# Substitutions in an antibody Fv designed against CutA

The target is the divalent-cation tolerance protein CutA: MRYIFVYITIPTKKEAEKIAKHLLKKHLIACANIFPVGSFYWWKNEIEKSREFVLIGKTVEKNYARIAGEVEKIHSYSTPCVVKLPAEFNKNFGRWLIGEINR

The starting heavy (HC) and light (LC) chains, each numbered sequentially, are: VH: QVQLVQSGAEVKKPGSSVKVSCKASGYTFTDHYLSWVRQAPGQGLEYLGIIIIKIDLENYNEKFKGRVTITADKSTSTAYMELSSLRSEDTAVYYCARNDWSDGLGWIPGAVWGQGTMVTVSS VL: DVVMTQSPLSLPVTLGQPASISCRSSQSLVDRGGQTLLYWFQQRPGQSPRRLIYKVSNLDSGVPDRFSGSGSGTDFTLKISRVEAEDVGVYYCMQSVKRPHTFGQGTKLEIK

Modelled complex:
Amino acid sequence: MRYIFVYITIPTKKEAEKIAKHLLKKHLIACANIFPVGSFYWWKNEIEKSREFVLIGKTVEKNYARIAGEVEKIHSYSTPCVVKLPAEFNKNFGRWLIGEINR
Amino acid sequence: QVQLVQSGAEVKKPGSSVKVSCKASGYTFTDHYLSWVRQAPGQGLEYLGIIIIKIDLENYNEKFKGRVTITADKSTSTAYMELSSLRSEDTAVYYCARNDWSDGLGWIPGAVWGQGTMVTVSS
Amino acid sequence: DVVMTQSPLSLPVTLGQPASISCRSSQSLVDRGGQTLLYWFQQRPGQSPRRLIYKVSNLDSGVPDRFSGSGSGTDFTLKISRVEAEDVGVYYCMQSVKRPHTFGQGTKLEIK
Repeated sequence: MRYIFVYITIPTKKEAEKIAKHLLKKHLIACANIFPVGSFYWWKNEIEKSREFVLIGKTVEKNYARIAGEVEKIHSYSTPCVVKLPAEFNKNFGRWLIGEINR
Repeated sequence: QVQLVQSGAEVKKPGSSVKVSCKASGYTFTDHYLSWVRQAPGQGLEYLGIIIIKIDLENYNEKFKGRVTITADKSTSTAYMELSSLRSEDTAVYYCARNDWSDGLGWIPGAVWGQGTMVTVSS
Repeated sequence: DVVMTQSPLSLPVTLGQPASISCRSSQSLVDRGGQTLLYWFQQRPGQSPRRLIYKVSNLDSGVPDRFSGSGSGTDFTLKISRVEAEDVGVYYCMQSVKRPHTFGQGTKLEIK
């Protein structure tokens, strides 16, 4: 079983919480962490600074494509960032995670 | 066929509230955004806000924050816009409009419009 | 807010002649994915708005090919190659790159 984090940047805490709940209700992720982040990126030939939120969803690789598709349809950005990151969990947590996404 | 049918015209006193409904048919209600737009007599279009129905997430034009509430009832495929503390300048036709998803392009606004609801605010 | 400025605000046109409507935005309408989020709507007298053009230049289904859209960045144009009587109404540009979504003031097209 290949575990992943799904890493999603979101403009507001409210939207991050709504997306997290949506993915949890669909059993696509086992749990979510949300934290503020400062973002720097090029926009119209200038470096922009903004405050965003990161949603980390803990799940398995086979759910990534569906998670990305769901997020694209509900995210307020026209081009959202949805990244998978390989992960390894301690055995008991991984067992719990598998049970949650198979509910 | 896709339709958005709005509630009928309303006459309101200043300080009261109005709630306009927008009933959707002919498509899967939760697969789309709905936007609310108003037009004062002889004036242009003004955006009020949107709701992402699937996750009950709304975003409002800051001009109306605190006075506008946008909701949706998934069981009846009906969206609502409520405007409180009505003033004479809130006299307008209020429209709901559906935003469509297009693969690779994202959300495309204004694909289908309701017929409009005239709200008149007078003493 | 992104300000959308239309010119002219009133456009009297002789039947059969071309018409051109300008729309300028206060900031670029190009999103991170390279899409330009600019739309044109037509509102005939007494009717709800109708989308004519999405994403600068794409005609909606059922829109006559005498309508065309062009532009990039912050400057956009709606053209009607030959104005017909049914084209009377108000035309709005609209952006969706940033919330709140915003409209131009409208251009009233009328037959002189």

All structures and binding effects described here are computed predictions, not measurements.

## Mutant 1

HC isoleucine 52 is changed to leucine, HC isoleucine 55 to arginine and LC serine 28 to threonine. Both isoleucines rest against target Ile74, and HC Ile55 also meets target Lys18 and His22; the serine has no stable contact. Predicted binding is greatly reduced. No reliable complex emerges, possibly because arginine brings positive charge beside target Lys18.

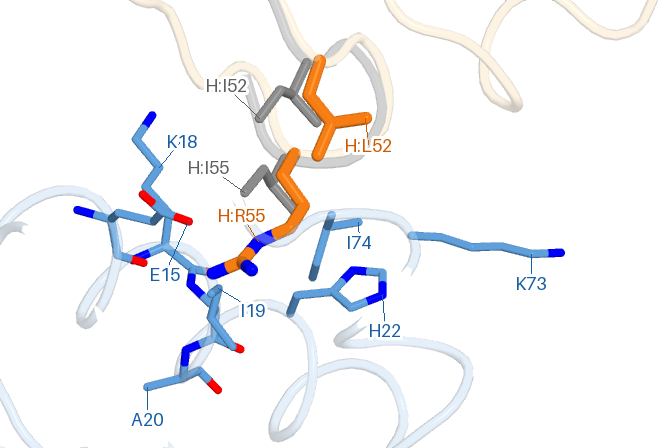
HC isoleucine 55 to arginine and isoleucine 52 to leucine on the parent pose, with old side chains gray, new ones orange and target residues, including Lys18, His22 and Ile74, blue. Each close-up shows one of several predicted models, with close polar atoms joined by dashes; the text counts only contacts that most of the models share.

## Mutant 2

HC isoleucine 55, lying among target Lys18, His22 and Ile74, is changed to glutamine, and LC serine 28 to arginine. Carrying these, the binder is predicted to bind far worse than the parent sequence. Its placement is uncertain. Both replacements of HC Ile55 are polar, suggesting a preference for hydrophobic packing, although neither is tested alone.

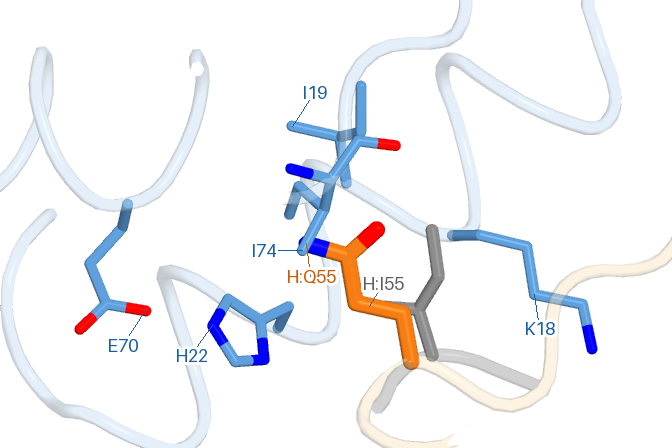
HC isoleucine 55 to glutamine on the parent pose, near target Lys18, His22 and Ile74.

## Mutant 3

LC serine 28 is changed to glutamine, and LC glycine 33, which grazes target Thr79, to tyrosine. Relative to the parent sequence, the pair is predicted to be highly detrimental to binding. No clear binding mode remains; perhaps the loop needs glycine's flexibility or lacks room for a ring.

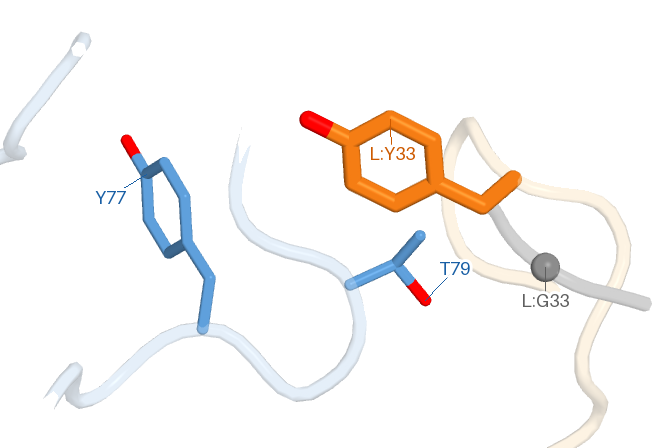
LC glycine 33 to tyrosine, near target Tyr77 and Thr79.

## Mutant 4

HC tryptophan 101, which lies against target Glu72 and Lys73, is changed to tyrosine, LC serine 28 to alanine, and LC arginine 99, which brushes target Ser76, to histidine. With these substitutions, engagement is expected to be enhanced, and the mutant becomes the parent sequence.

HC Tyr101 keeps contact with target Lys73, LC Ala28 meets target Lys44, and LC His99 has no stable partner. Elsewhere, HC Tyr33 gains packing with target Ile74, HC Ile52 with target Ser76, and the HC Ile55 backbone bonds to target Lys18, while LC Asp31 loses its bond to target Ser78. Closer seating of the HC loops may explain the gain, which belongs to no single substitution with certainty.

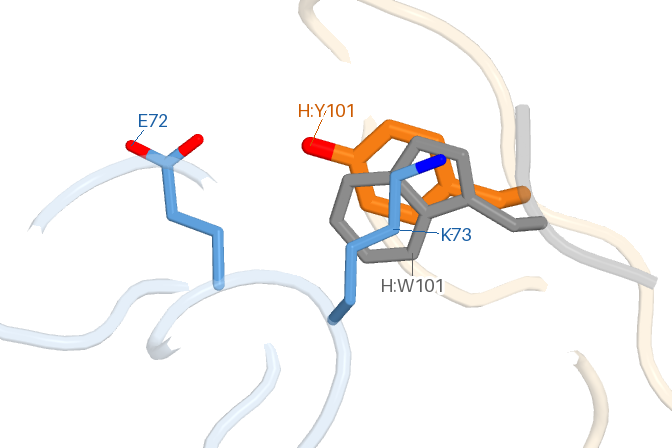
HC tryptophan 101 to tyrosine, near target Glu72 and Lys73.

## Mutant 5

HC tyrosine 101 is changed to isoleucine, LC glutamine 35 to asparagine and LC leucine 37 to aspartate. The old residues respectively touch target Lys73, hydrogen-bond to Thr79 and rest on Ser78. Computed binding falls sharply. The complex is poorly defined, but asparagine may be too short for the hydrogen bond, and aspartate puts charge where a nonpolar group sat.

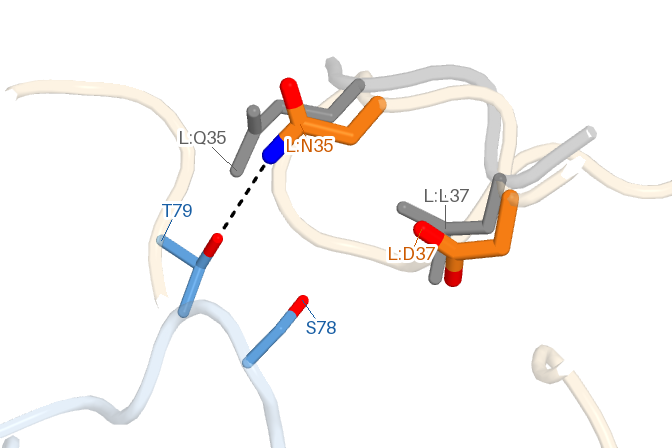
LC glutamine 35 to asparagine and leucine 37 to aspartate, near target Ser78 and Thr79.

## Mutant 6

HC tyrosine 33 is changed to arginine and HC aspartate 103 to lysine. The tyrosine touches target Ile74 and bonds to the His75 backbone; the aspartate has no persistent contact. The binder is predicted to bind better than the parent sequence, which it replaces.

HC Arg33 hydrogen-bonds to the backbones of target Lys73 and His75, while HC Lys103 stays unengaged. HC Leu57 gains contact with target Lys18 and LC Asp31 regains Ser78; contacts lapse between HC Trp107 and target Glu72, LC Arg32 and target Tyr41, and LC Gln35 and target Thr79. Arginine's guanidinium plausibly suits the exposed carbonyls where the target helix ends, though the lysine may contribute.

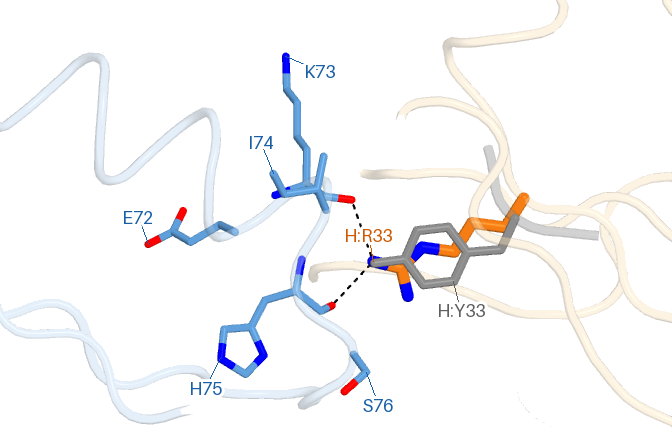
HC tyrosine 33 to arginine, near target Lys73, Ile74 and His75.

## Mutant 7

HC isoleucine 52 is changed to leucine, HC aspartate 56 to tyrosine and LC leucine 37 to aspartate. The isoleucine contacts target Ile74 and Ser76, the HC Asp56 backbone bonds to target Lys18, and LC Leu37 skims target Ser78. With these changes, engagement is expected to be severely impaired. No dependable structure explains why, although HC Leu52 and LC Asp37 each appeared in an earlier large loss.

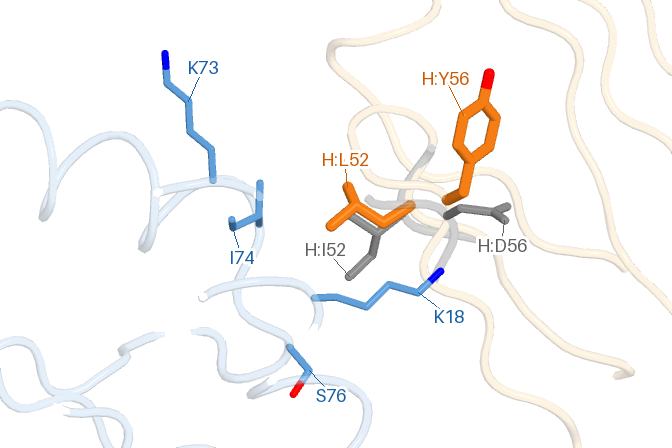
HC isoleucine 52 to leucine and aspartate 56 to tyrosine, near target Lys18, Ile74 and Ser76.

## Mutant 8

HC arginine 33 is changed to aspartate, HC leucine 57 to glycine and LC glycine 33 to lysine. The arginine bonds to target Lys73 and His75, the leucine covers target Lys14, Glu15 and Lys18, and LC Gly33 borders target Thr79. The set is predicted to be strongly detrimental. The binder finds no settled position; aspartate cannot donate hydrogen bonds to carbonyls, and glycine offers no side chain for packing, so either could contribute.

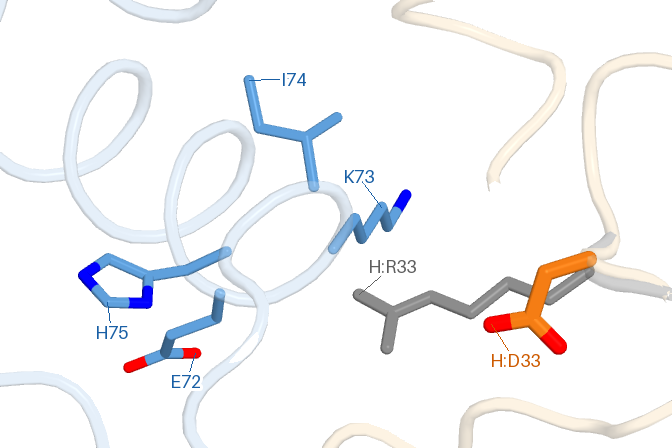
HC arginine 33 to aspartate on the parent pose, near target Lys73 and His75.

## Mutant 9

HC isoleucine 52, against target Ile74 and Ser76, is changed to phenylalanine, LC arginine 32 to phenylalanine and LC glycine 33 to tyrosine. Both original LC residues lightly touch target Thr79. Modelled binding is much reduced. The added rings may crowd the interface, but there is no trustworthy pose to confirm this.

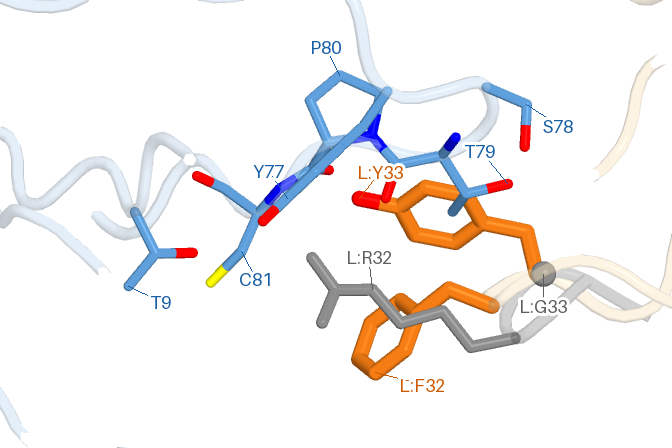
LC glycine 33 to tyrosine and arginine 32 to phenylalanine on the parent pose, near target Tyr77, Thr79 and Pro80.

## Mutant 10

HC arginine 33, bonded to target Lys73 and His75, and HC lysine 54, against target His22 and Ile74, are both changed to methionine. Carrying these, the binder is predicted to bind worse than the parent sequence.

HC Met54 preserves the packing, but HC Met33 only grazes target Lys73, His75 and Ser76, and LC Asp31 releases target Ser78. The missing hydrogen bonds probably outweigh new contacts from HC Tyr101 to target Glu72 and LC Arg32 to target Tyr41.

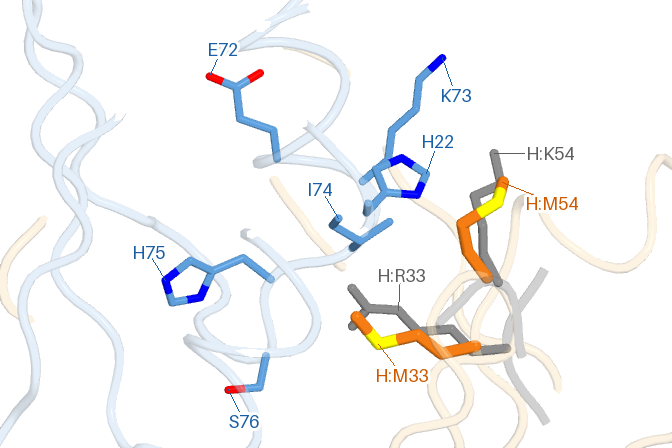
HC arginine 33 and lysine 54 to methionine, near target His22, Lys73, Ile74 and His75.

## Mutant 11

HC arginine 33 is changed to lysine, HC tyrosine 101 to methionine and LC aspartate 31 to tyrosine. Both original HC residues engage target Lys73, the arginine also His75, and the aspartate bonds to target Ser78 and Thr79. The combination is predicted to be very harmful to binding. Its geometry is unresolved, though losing a compact hydrogen-bond acceptor at LC 31 may matter.

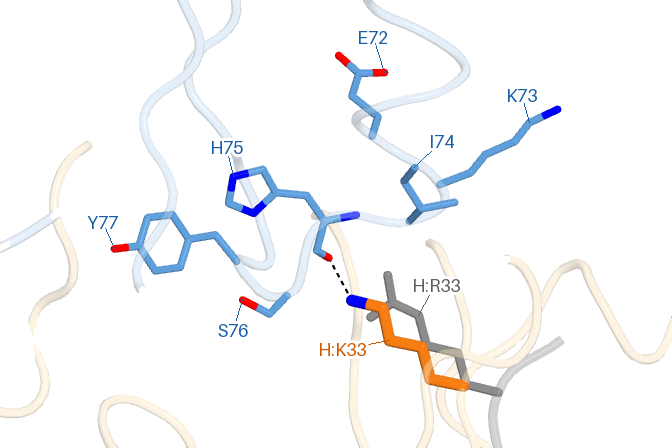
HC arginine 33 to lysine, near target Lys73, His75 and Tyr77.

## Mutant 12

HC aspartate 56, whose backbone bonds to target Lys18, and HC tryptophan 107, which lies against target Lys73 and bonds to its backbone, are both changed to tyrosine. With this pair, engagement is expected to be impaired.

Those contacts survive and LC Arg32 reaches target Tyr41, but HC Lys54 now approaches target Lys73. Repulsion between the lysines, or the smaller ring at HC 107, may account for the loss.

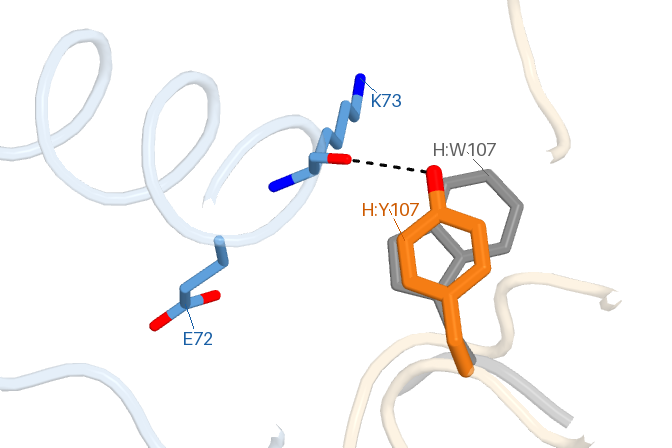
HC tryptophan 107 to tyrosine, near target Glu72 and Lys73.

## Mutant 13

HC threonine 30, which has no stable contact, is changed to serine, and HC arginine 33, which bridges target Lys73 and His75, to lysine. Predicted binding is reduced.

HC Lys33 bonds only to the target His75 backbone, while LC Arg32 gains target Tyr41. Since HC Ser30 remains unengaged, the result suggests that charge alone cannot replace arginine's forked array of donors.

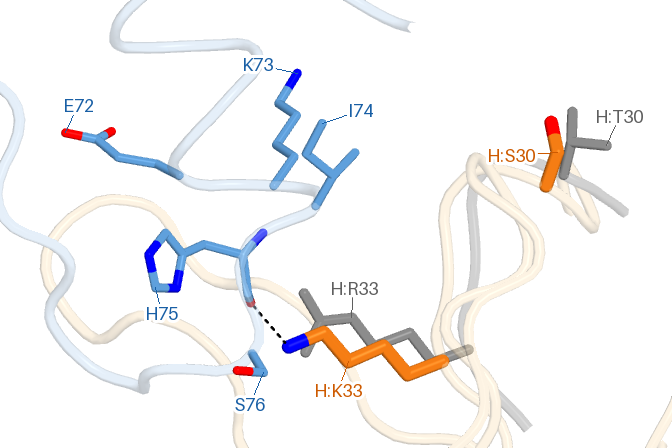
HC arginine 33 to lysine and threonine 30 to serine, with target Lys73 and His75.

## Mutant 14

HC glutamate 58 is changed to tryptophan, HC tryptophan 107 to tyrosine and LC aspartate 31 to serine. The originals respectively form a salt bridge with target Lys14, hold Lys73, and bond to Ser78 and Thr79. The binder is predicted to bind far worse than the parent sequence.

HC Tyr107 retains its contacts and LC Arg32 gains target Tyr41, but HC Trp58 merely leans on target Lys14, and LC Ser31 scarcely reaches target Ser78. Losing these acidic anchors is the likeliest cause.

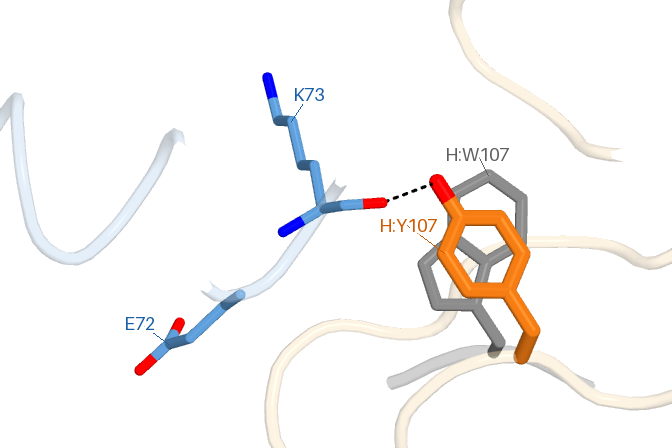
HC tryptophan 107 to tyrosine, beside target Glu72 and Lys73.

## Mutant 15

HC arginine 33, bonded to target Lys73 and His75, is changed to histidine; LC arginine 32, grazing target Thr79, to threonine; and LC lysine 98, against target Trp43, to leucine. Together they are predicted to be strongly detrimental.

HC His33 keeps only the bond to target Lys73, LC Thr32 still grazes target Thr79, LC Leu98 leaves target Trp43, and LC Asp31 loses target Ser78. New bonds from HC Tyr101 and Trp107 to target Glu72 apparently cannot compensate.

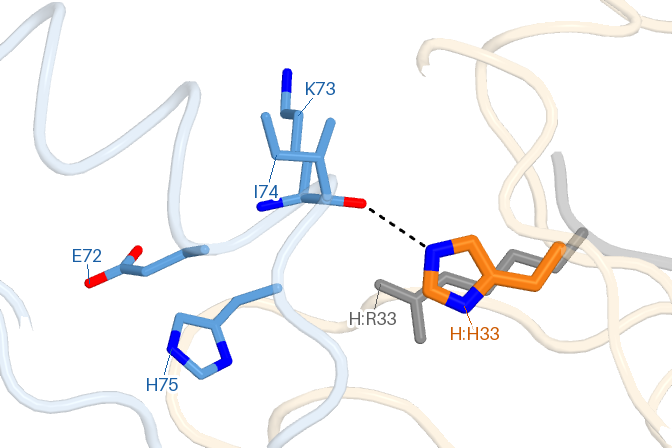
HC arginine 33 to histidine, near target Lys73 and His75.

## Mutant 16

HC isoleucine 108 is changed to lysine, LC glutamine 35 to lysine and LC valine 97 to leucine. None has a stable target contact in the parent sequence. With these substitutions, engagement is expected to be enhanced, and all are carried forward.

LC Lys35 hydrogen-bonds to target Thr79 and the Ser78 backbone, LC Leu97 brushes target Trp43, and HC Lys108 stays unengaged; HC Ile52 loses target Ser76. The long, flexible donor at LC 35 plausibly explains the gain, although it is not tested alone.

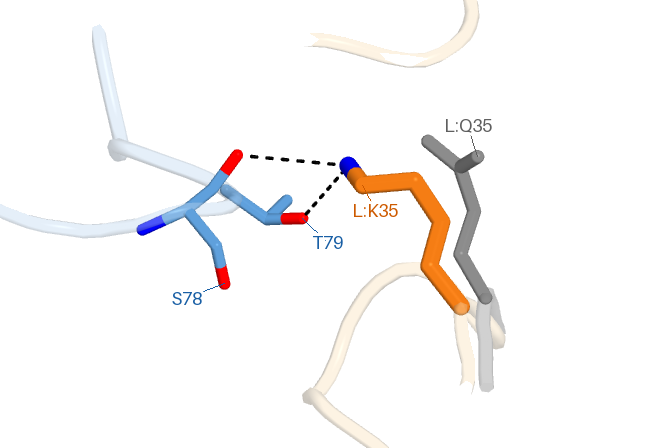
LC glutamine 35 to lysine, near target Ser78 and Thr79.

## Mutant 17

HC isoleucine 52, against target Ile74, is changed to threonine; HC leucine 57, covering target Lys14, Glu15 and Lys18, to glutamate; and LC glutamine 27, skimming target Trp43 and Lys44, to aspartate. Computed binding is reduced.

HC Thr52 still meets target Ile74, and salt bridges form from HC Glu57 to target Lys18 and LC Asp27 to target Lys44. However, HC Glu57 leaves target Lys14 and sits near Glu15, so repulsion and poorer hydrophobic packing may outweigh the bridges.

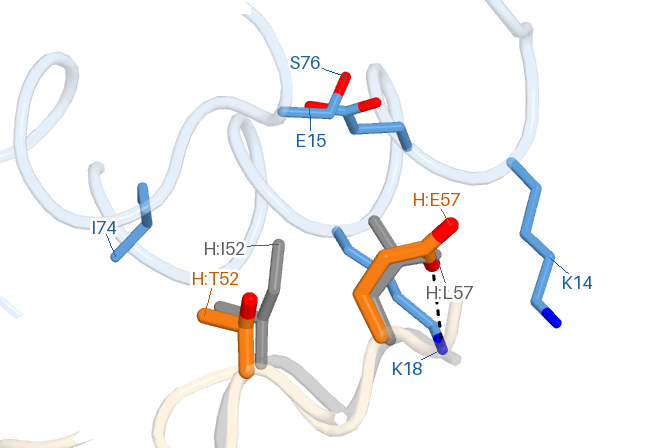
HC leucine 57 to glutamate and isoleucine 52 to threonine, near target Glu15, Lys18 and Ile74.

## What the predictions favor

The best design is mutant 16, which retains the substitutions of mutants 4 and 6. It is predicted to bind far better than the starting design, with moderate confidence in its interface.

Its sequence is: VH: QVQLVQSGAEVKKPGSSVKVSCKASGYTFTDHRLSWVRQAPGQGLEYLGIIIIKIDLENYNEKFKGRVTITADKSTSTAYMELSSLRSEDTAVYYCARNDYSKGLGWKPGAVWGQGTMVTVSS VL: DVVMTQSPLSLPVTLGQPASISCRSSQALVDRGGKTLLYWFQQRPGQSPRRLIYKVSNLDSGVPDRFSGSGSGTDFTLKISRVEAEDVGVYYCMQSLKHPHTFGQGTKLEIK

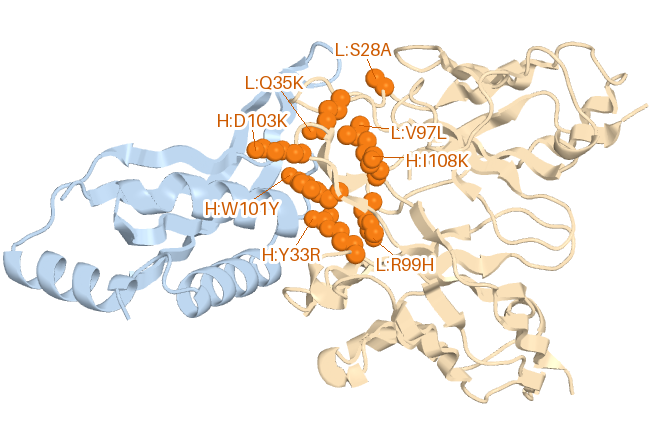
The final complex, with CutA pale blue, the binder pale orange and side chains differing from the start as orange spheres.

The predictions favor long hydrogen-bond donors facing CutA's exposed backbone. The best-supported case is HC Arg33, which spans target Lys73 and His75 as no tested alternative is seen to do. LC Lys35 plays a similar part at target Ser78 and Thr79, alongside LC Asp31 and LC Arg32, which now bonds to the target Thr79 backbone.

Across the target helices, they favor aliphatic side chains at HC 52, 55 and 57, glutamate at HC 58 opposite target Lys14, and aromatic HC Tyr101 and Trp107 around target Lys73.

Because substitutions always come in groups, the cautions are tentative: avoid polar residues at HC 55, acids at HC 57 or LC 37, bulk at LC 33, and the loss of HC Arg33, HC Glu58 or LC Asp31.